# Designing a minibinder against a DUF1311 protein

The target is a DUF1311 domain-containing protein from Alphaproteobacteria.

Target sequence: MVECLKARTAQWDQRMTTAYQQALKDAVPLQGEQLRAAQRSWIQYRDANCLYYGLGEGTIARLDAGECMRSMTEARARELEGLGRQ

Starting minibinder: DALQEILAEIEALEAEMAASGDSSYDSLDDVAAILESAVTMQIHFGMPISEAKLDFIESELESVKSSLSSPSRSIFRRLRRLLRRLRRLL

Modelled complex:
Amino acid sequence: MVECLKARTAQWDQRMTTAYQQALKDAVPLQGEQLRAAQRSWIQYRDANCLYYGLGEGTIARLDAGECMRSMTEARARELEGLGRQ
Amino acid sequence: DALQEILAEIEALEAEMAASGDSSYDSLDDVAAILESAVTMQIHFGMPISEAKLDFIESELESVKSSLSSPSRSIFRRLRRLLRRLRRLL
């Protein structure tokens, strides 16, 4: 269960990073600077948010932190992919 | 042990930037914070630091290189060395 969540998070992490780099490539310079700042802030927020869950008691805390990482990373990857403006 | 040493070095770099009070470190401080968080999560939760995460951190570090002042180049090089050390451990 936890190992599955870690593997899925890594897949979403790769997908997020790919979408981020594409969005940077497509952006005008000032927009690219803001995207970099936004992504740095978002990663820090995700990590802090999911650490909160991991500091809980018992083995459930690791599952909660893992699902937090997976779900937030998926959501951000999809958001960044949307910047391509189908 | 090796991850704890890397974490301590990241914290030391963050303290140096904070003590300077120089806002020219803001981007470099952000990158250090992201690296610290990744290492902290691996130490406390066994959350692996993905290759994509390391690639992201390296890309962000390189993106700030051209705007660095002379004092911040030392911190940049130390962070880059820490990132390379971390990649070898993983």

All structures and binding effects here are model predictions, and experiments might show something different.

## The binder's helix 2 and the loop after it

Q: What does Phe45Ala/Ser50Thr do to the starting binder?

A: Predicted affinity rises, and this variant becomes the parent sequence. Phe45, on helix 2, lies against the target's Leu51 and Gly54, while the smaller Ala45 keeps only Gly54. In the loop, Thr50 preserves serine's hydrogen bond to target Asp13 and, with a methyl group added, also touches Ala10. Nearby, binder Met41 picks up target Leu51. Either swap could be responsible for the gain.

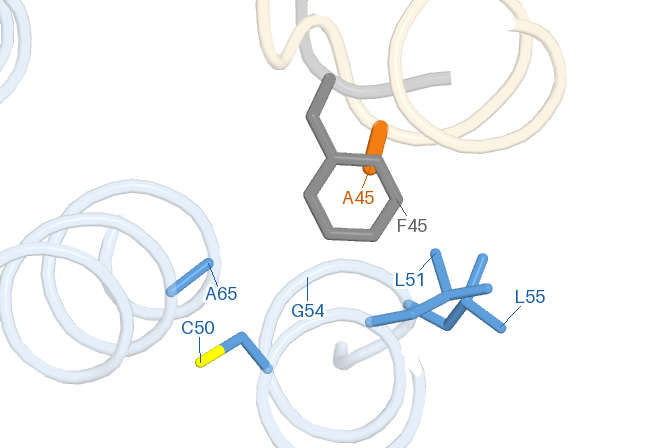
Phe45Ala near target Leu51 and Gly54, with the old side chain in gray, the new one in orange and target residues in blue. Each close-up shows one of several predicted models, with close polar atoms joined by dashes; a bond that most other predictions lack is treated as absent in the text.

Q: How does Met41Phe fare on helix 2?

A: Computed binding goes down, so Met41 stays. Phenylalanine keeps methionine's contacts with target Asp47, Leu51 and Met69 and adds Cys50. However, binder Ala45 and Met47 lose touch with target Gly54 and Ala65, respectively, suggesting that the rigid ring displaces its neighbors.

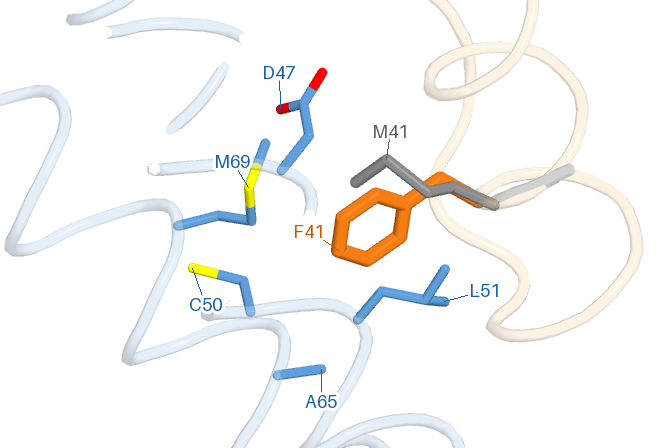
Met41Phe beside target Asp47, Cys50, Leu51 and Met69.

## Helices 2 and 3 along the target's charged face

Q: What happens with Glu60Trp/Ser63His on helix 3?

A: Predicted affinity falls sharply, and the pair is discarded. The model cannot place this binder reliably. In the parent sequence, Glu60 hydrogen-bonds to target Tyr20 and forms salt bridges with Arg36 and Arg40, while Ser63 rests against Arg36. Both lost charge and added bulk could matter.

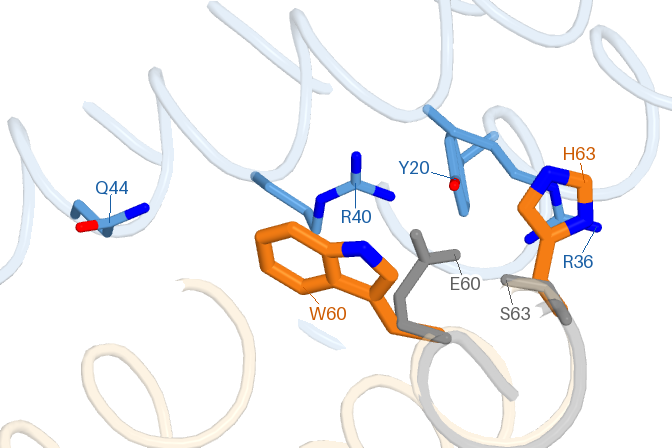
Glu60Trp/Ser63His laid onto the earlier design's pose, near target Tyr20, Arg36 and Arg40.

Q: And the smaller side chains of Ala45Ser/Glu60Ser?

A: They are predicted to be strongly deleterious and are not kept. Again, no dependable binding arrangement emerges. Ser45 makes the side chain facing target Gly54 polar, and Ser60 lacks the charge to pair with the target's arginines. This trial cannot separate the two effects.

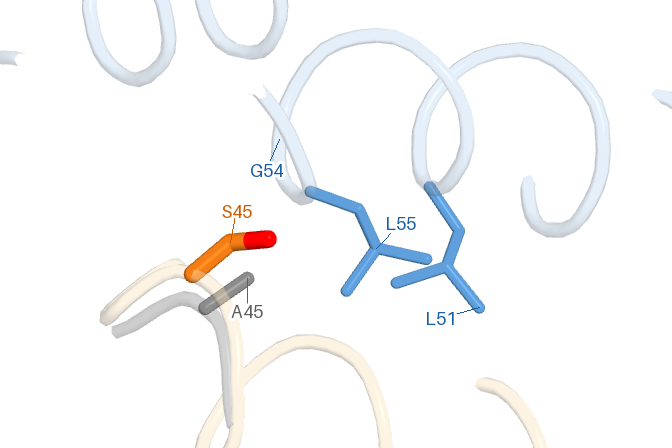
Ala45Ser next to target Leu51, Gly54 and Leu55.

Q: What does Glu60Tyr do alone?

A: Computed binding drops steeply, and Glu60 remains. This swap is enough to leave the binder's placement uncertain. Tyrosine can hydrogen-bond, but it is bulky and neutral, so glutamate's negative charge between target Arg36 and Arg40 is probably an anchor.

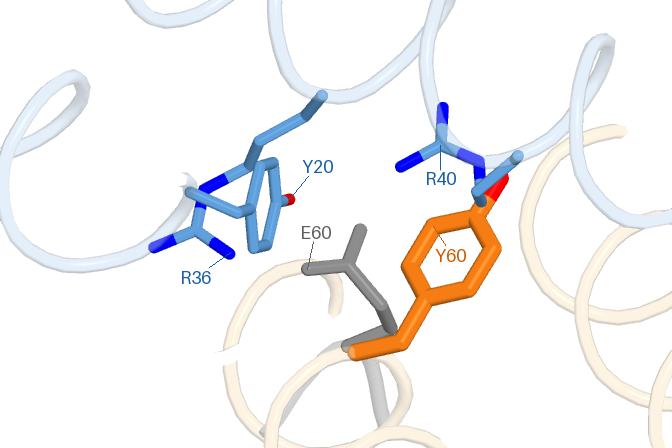
Glu60Tyr laid onto the earlier design's pose, with target Tyr20, Arg36 and Arg40.

Q: Back on helix 2, what about Met41Leu?

A: Predicted affinity increases, and Leu41 joins the parent sequence. Like methionine, it touches target Asp47, Leu51 and Met69. Binder Ser37 regains a hydrogen bond to Asp47 that the starting design has, and binder Thr40 now meets Leu51, although Ala45 eases away from target Gly54. Compact leucine may let the helix settle better than methionine or phenylalanine does.

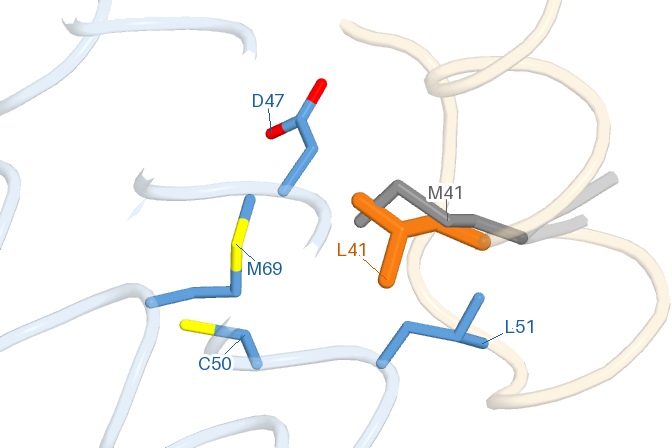
Met41Leu among target Asp47, Cys50, Leu51 and Met69.

Q: How does helix 3 respond to Lys53Thr/Glu60Arg?

A: Predicted affinity decreases greatly, and neither swap survives. The model finds no convincing complex. Threonine cannot make Lys53's salt bridge to target Asp47, and Arg60 would bring positive charge toward target Arg36 and Arg40. Either change could be disruptive.

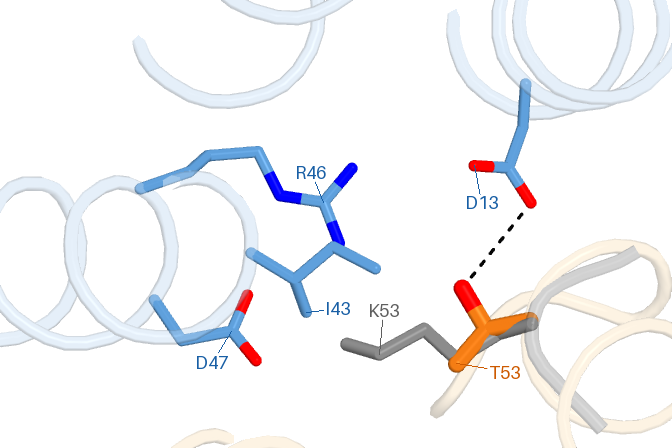
Lys53Thr near target Ile43, Arg46 and Asp47.

Q: What is the effect of Lys53Arg?

A: It is predicted to be beneficial and is carried forward. Both side chains form a salt bridge with target Asp47 while sitting close to the like-charged Arg46. Arginine's broad guanidinium group may pair better with aspartate, but the unchanged contacts do not explain the gain.

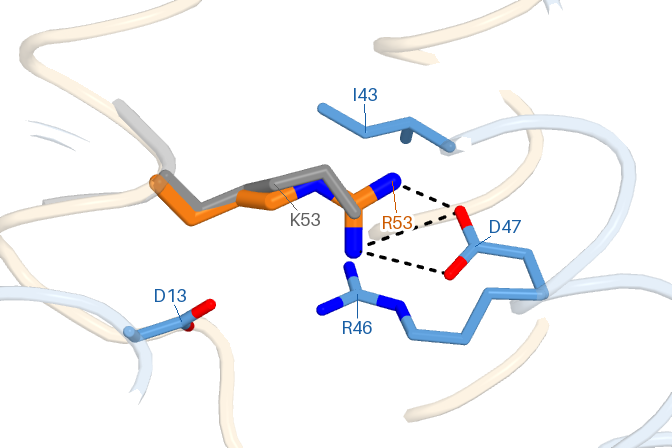
Lys53Arg beside target Arg46 and Asp47.

## The edges of the interface

Q: Where does Ser27Asp/Ala52Gly take the design?

A: Computed binding goes down, leaving the parent sequence as it is. On helix 2, Ser27 only grazes target Arg40, whereas Asp27 forms a salt bridge with it. On helix 3, Ala52 nestles against target Asp13 and Gln14, but Gly52 merely brushes Gln14 and Thr17. Binder Ser63 also slips off target Arg36. The lost packing may outweigh the new charge pair.

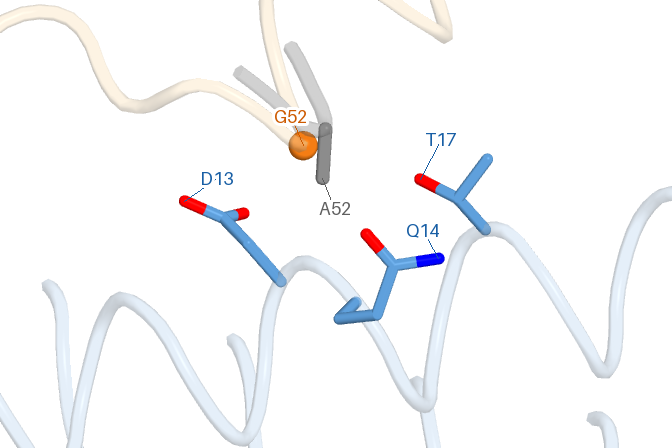
Ala52Gly facing target Asp13, Gln14 and Thr17.

Q: What follows from Gln4Glu/Met47Phe?

A: Predicted affinity falls a long way, so both are set aside. Position 4, on helix 1, has no lasting contact with the target in either form. The loop's Met47 lies against target Gly66 and Met69, while Phe47 keeps Met69 but trades Gly66 for Lys6 and Thr9. A poorly fitting ring is plausible, though neither swap is tested alone.

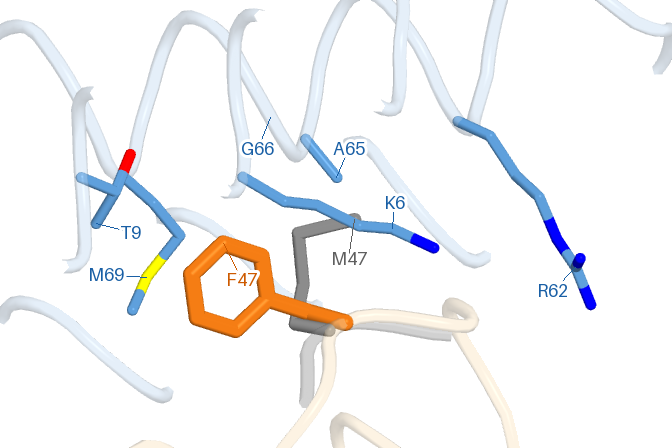
Met47Phe with target Lys6, Thr9, Gly66 and Met69.

Q: What does Ala52Gly do by itself?

A: Computed binding goes far down, and Ala52 stays. Without the methyl group, the packing on target Asp13 and Gln14 disappears, leaving a faint touch on Thr17. Glycine also tends to destabilize helices. The milder loss alongside Ser27Asp suggests that the aspartate partly compensates.

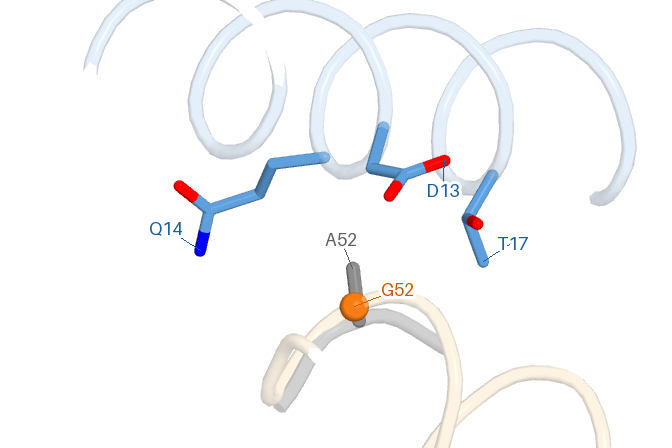
Ala52Gly alongside target Asp13, Gln14 and Thr17.

Q: How about Ser27Met/Asp30Gly/Ser63Asn?

A: Predicted affinity decreases, and the set is dropped. All three swaps loosen the hold on target Arg40. Met27 loses serine's light touch, Gly30 gives up aspartate's salt bridge and packing, and Asn63 loses serine's hydrogen bond while still touching Arg36. Binder Glu60 also stops packing against target Tyr20. The blame cannot be assigned to one swap.

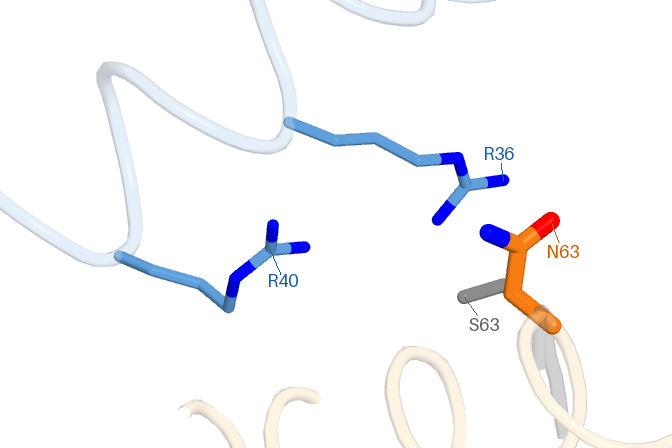
Ser63Asn near target Arg36 and Arg40.

Q: What comes of Ala33Gly/Ser72Ala?

A: The pair is predicted to be neutral, and the parent sequence is retained. Position 33, on helix 2, only skims target Gln44 as either alanine or glycine. Position 72, on helix 4, makes no consistent target contact before or after. There seems to be little at stake here.

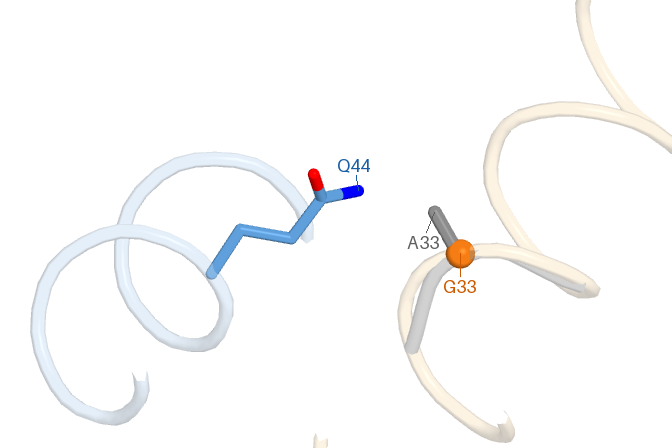
Ala33Gly opposite target Gln44.

## Across both helices and their connecting loop

Q: What is the result of Leu41Ile/Ala45Glu/Glu60Arg?

A: The combination is predicted to be severely deleterious and goes no further. The binder's position becomes uncertain. Ile41 changes the shape facing target Asp47, Leu51 and Met69, and Glu45 adds charge where alanine lightly touches target Leu51, Gly54, Arg62 and Ala65. Earlier trials make the reversed charge at position 60 a likely contributor.

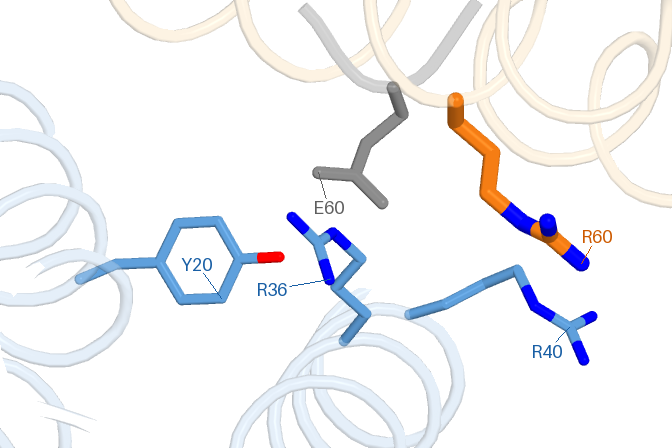
Glu60Arg by target Tyr20, Arg36 and Arg40.

Q: How does Arg53Tyr compare with the parent sequence?

A: Predicted affinity falls steeply, so Arg53 is kept. Tyrosine packs against target Ile43 and removes the like-charge encounter with Arg46, but it forfeits the salt bridge to Asp47. That bridge, which both lysine and arginine make, appears to be worth more.

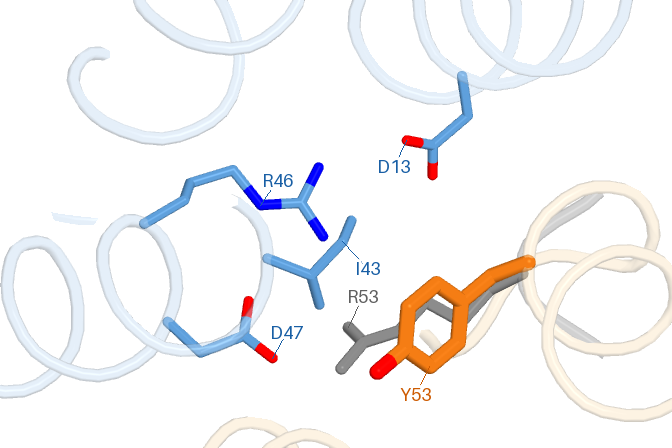
Arg53Tyr among target Ile43, Arg46 and Asp47.

Q: In the loop, what does Thr50His do?

A: Computed binding goes down, and threonine holds its place. Histidine still touches target Ala10 but loses the hydrogen bond to Asp13. A short side chain with a hydroxyl group probably suits that bond better.

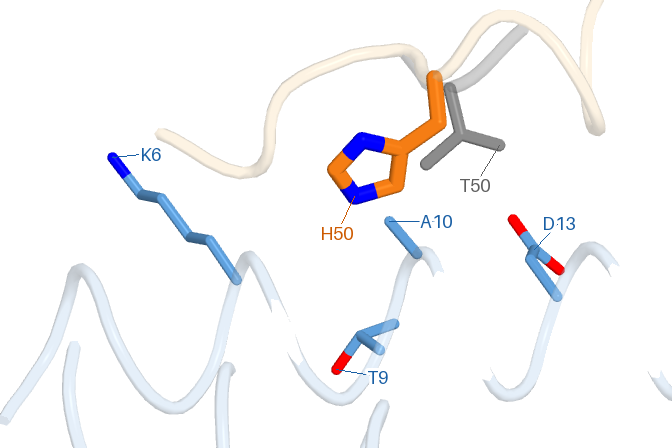
Thr50His near target Ala10 and Asp13.

Q: What about Ser27Asp/Leu35Met/His44Phe, all on helix 2?

A: Predicted affinity rises, and all three enter the parent sequence. Asp27 again turns a glancing contact with target Arg40 into a salt bridge. Position 35 makes no stable target contact either way, and Phe44, like histidine, just brushes target Leu51, Gly54 and Leu55. The salt bridge is the clearest change, although phenylalanine may suit those leucines and this trial isolates no swap.

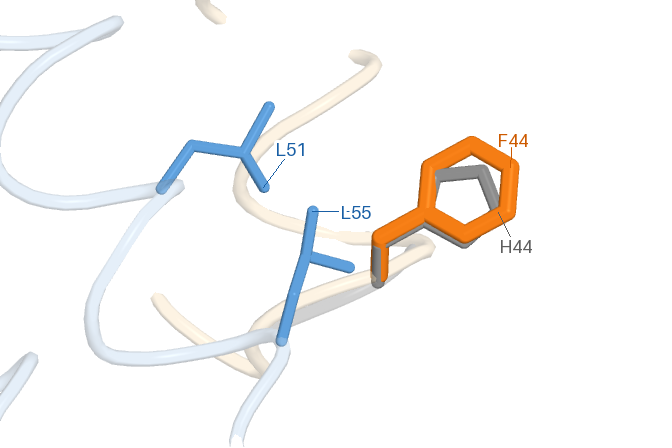
His44Phe beside target Leu51 and Leu55.

Q: How does Asp1Met/Tyr25Ala/Ala52Gly turn out?

A: Predicted affinity decreases, and the swaps are left behind. Positions 1 and 25 have no regular target contact before or after. Gly52 makes a backbone hydrogen bond to target Thr17 but again loses the packing on Asp13 and Gln14. Binder Asp30 also lets go of target Arg40 as Asp27 packs against it. Given its effect alone, Gly52 is the likeliest cause.

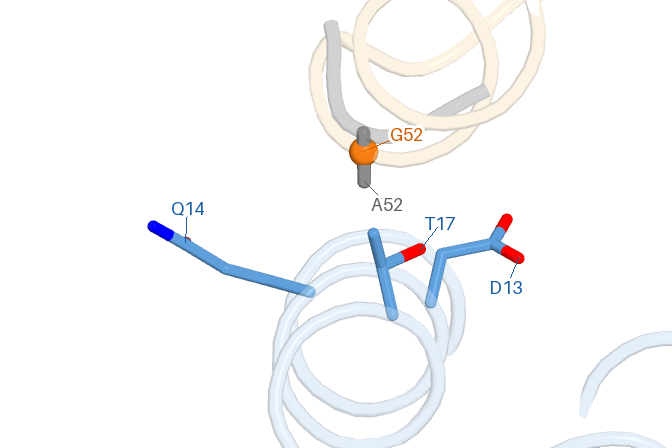
Ala52Gly with target Asp13, Gln14 and Thr17.

Q: What happens with Thr50Phe?

A: Computed binding goes down, so Thr50 remains. The ring spreads over target Thr9, Ala10 and Asp13 but cannot make threonine's hydrogen bond to Asp13. Binder Arg53 gains a backbone hydrogen bond to Asp13, while binder Gly46 and Ser59 lose theirs to target Lys6 and Gln21. As with histidine, a ring seems a poor substitute for the hydroxyl.

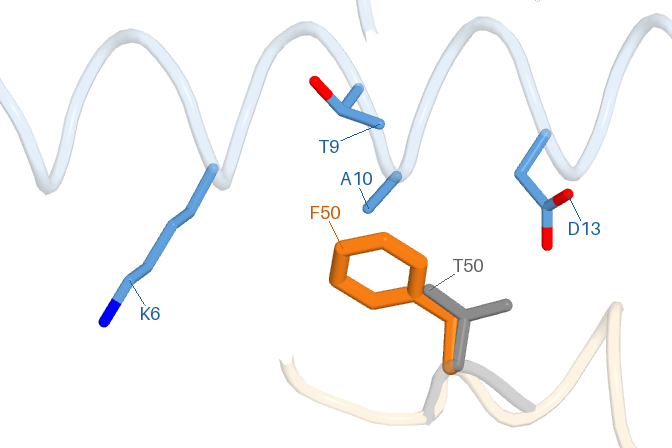
Thr50Phe against target Thr9, Ala10 and Asp13.

## What this target wants from a binder

The best design carries Ser27Asp/Leu35Met/Met41Leu/His44Phe/Phe45Ala/Ser50Thr/Lys53Arg. Its predicted affinity is far above that of the start, and its interface is modelled with confidence.

Final minibinder: DALQEILAEIEALEAEMAASGDSSYDDLDDVAAIMESAVTLQIFAGMPITEARLDFIESELESVKSSLSSPSRSIFRRLRRLLRRLRRLL

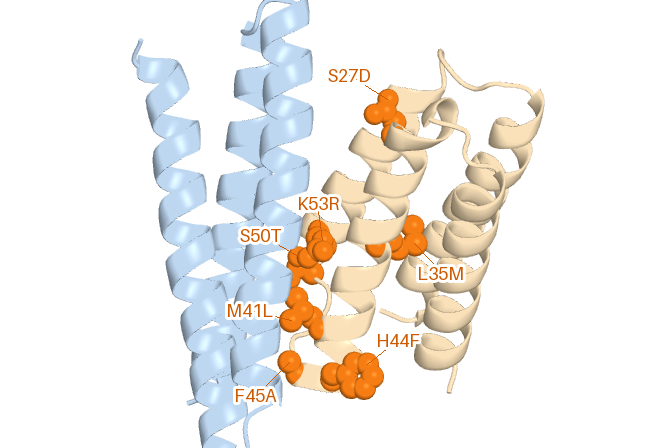
The whole final complex, with the target in pale blue, the binder in pale orange and side chains that differ from the start as orange spheres.

The predictions favor complementary charges. Binder Glu60 pairs with target Arg36 and Arg40 and hydrogen-bonds to Tyr20, while binder Asp27 and Asp30 also pair with Arg40. Target Asp47 is best met by arginine at binder position 53, supported by a hydrogen bond from binder Ser37.

They also favor modest side chains that fit closely: leucine at binder position 41 against target Leu51 and Met69, alanine at 52 against target Asp13 and Gln14, and threonine at 50 for its hydrogen bond to Asp13. Binder Ala45 and Met47 belong to the best design, but are only tested alongside other swaps. Binder Ile34 and Phe56 add hydrophobic packing and are never varied.

The predictions argue against replacing Glu60, removing the positive charge at 53, putting glycine at 52 or introducing rings at 41 and 50. On this target, extra packing does not appear to repay the loss of a well-placed salt bridge or hydrogen bond.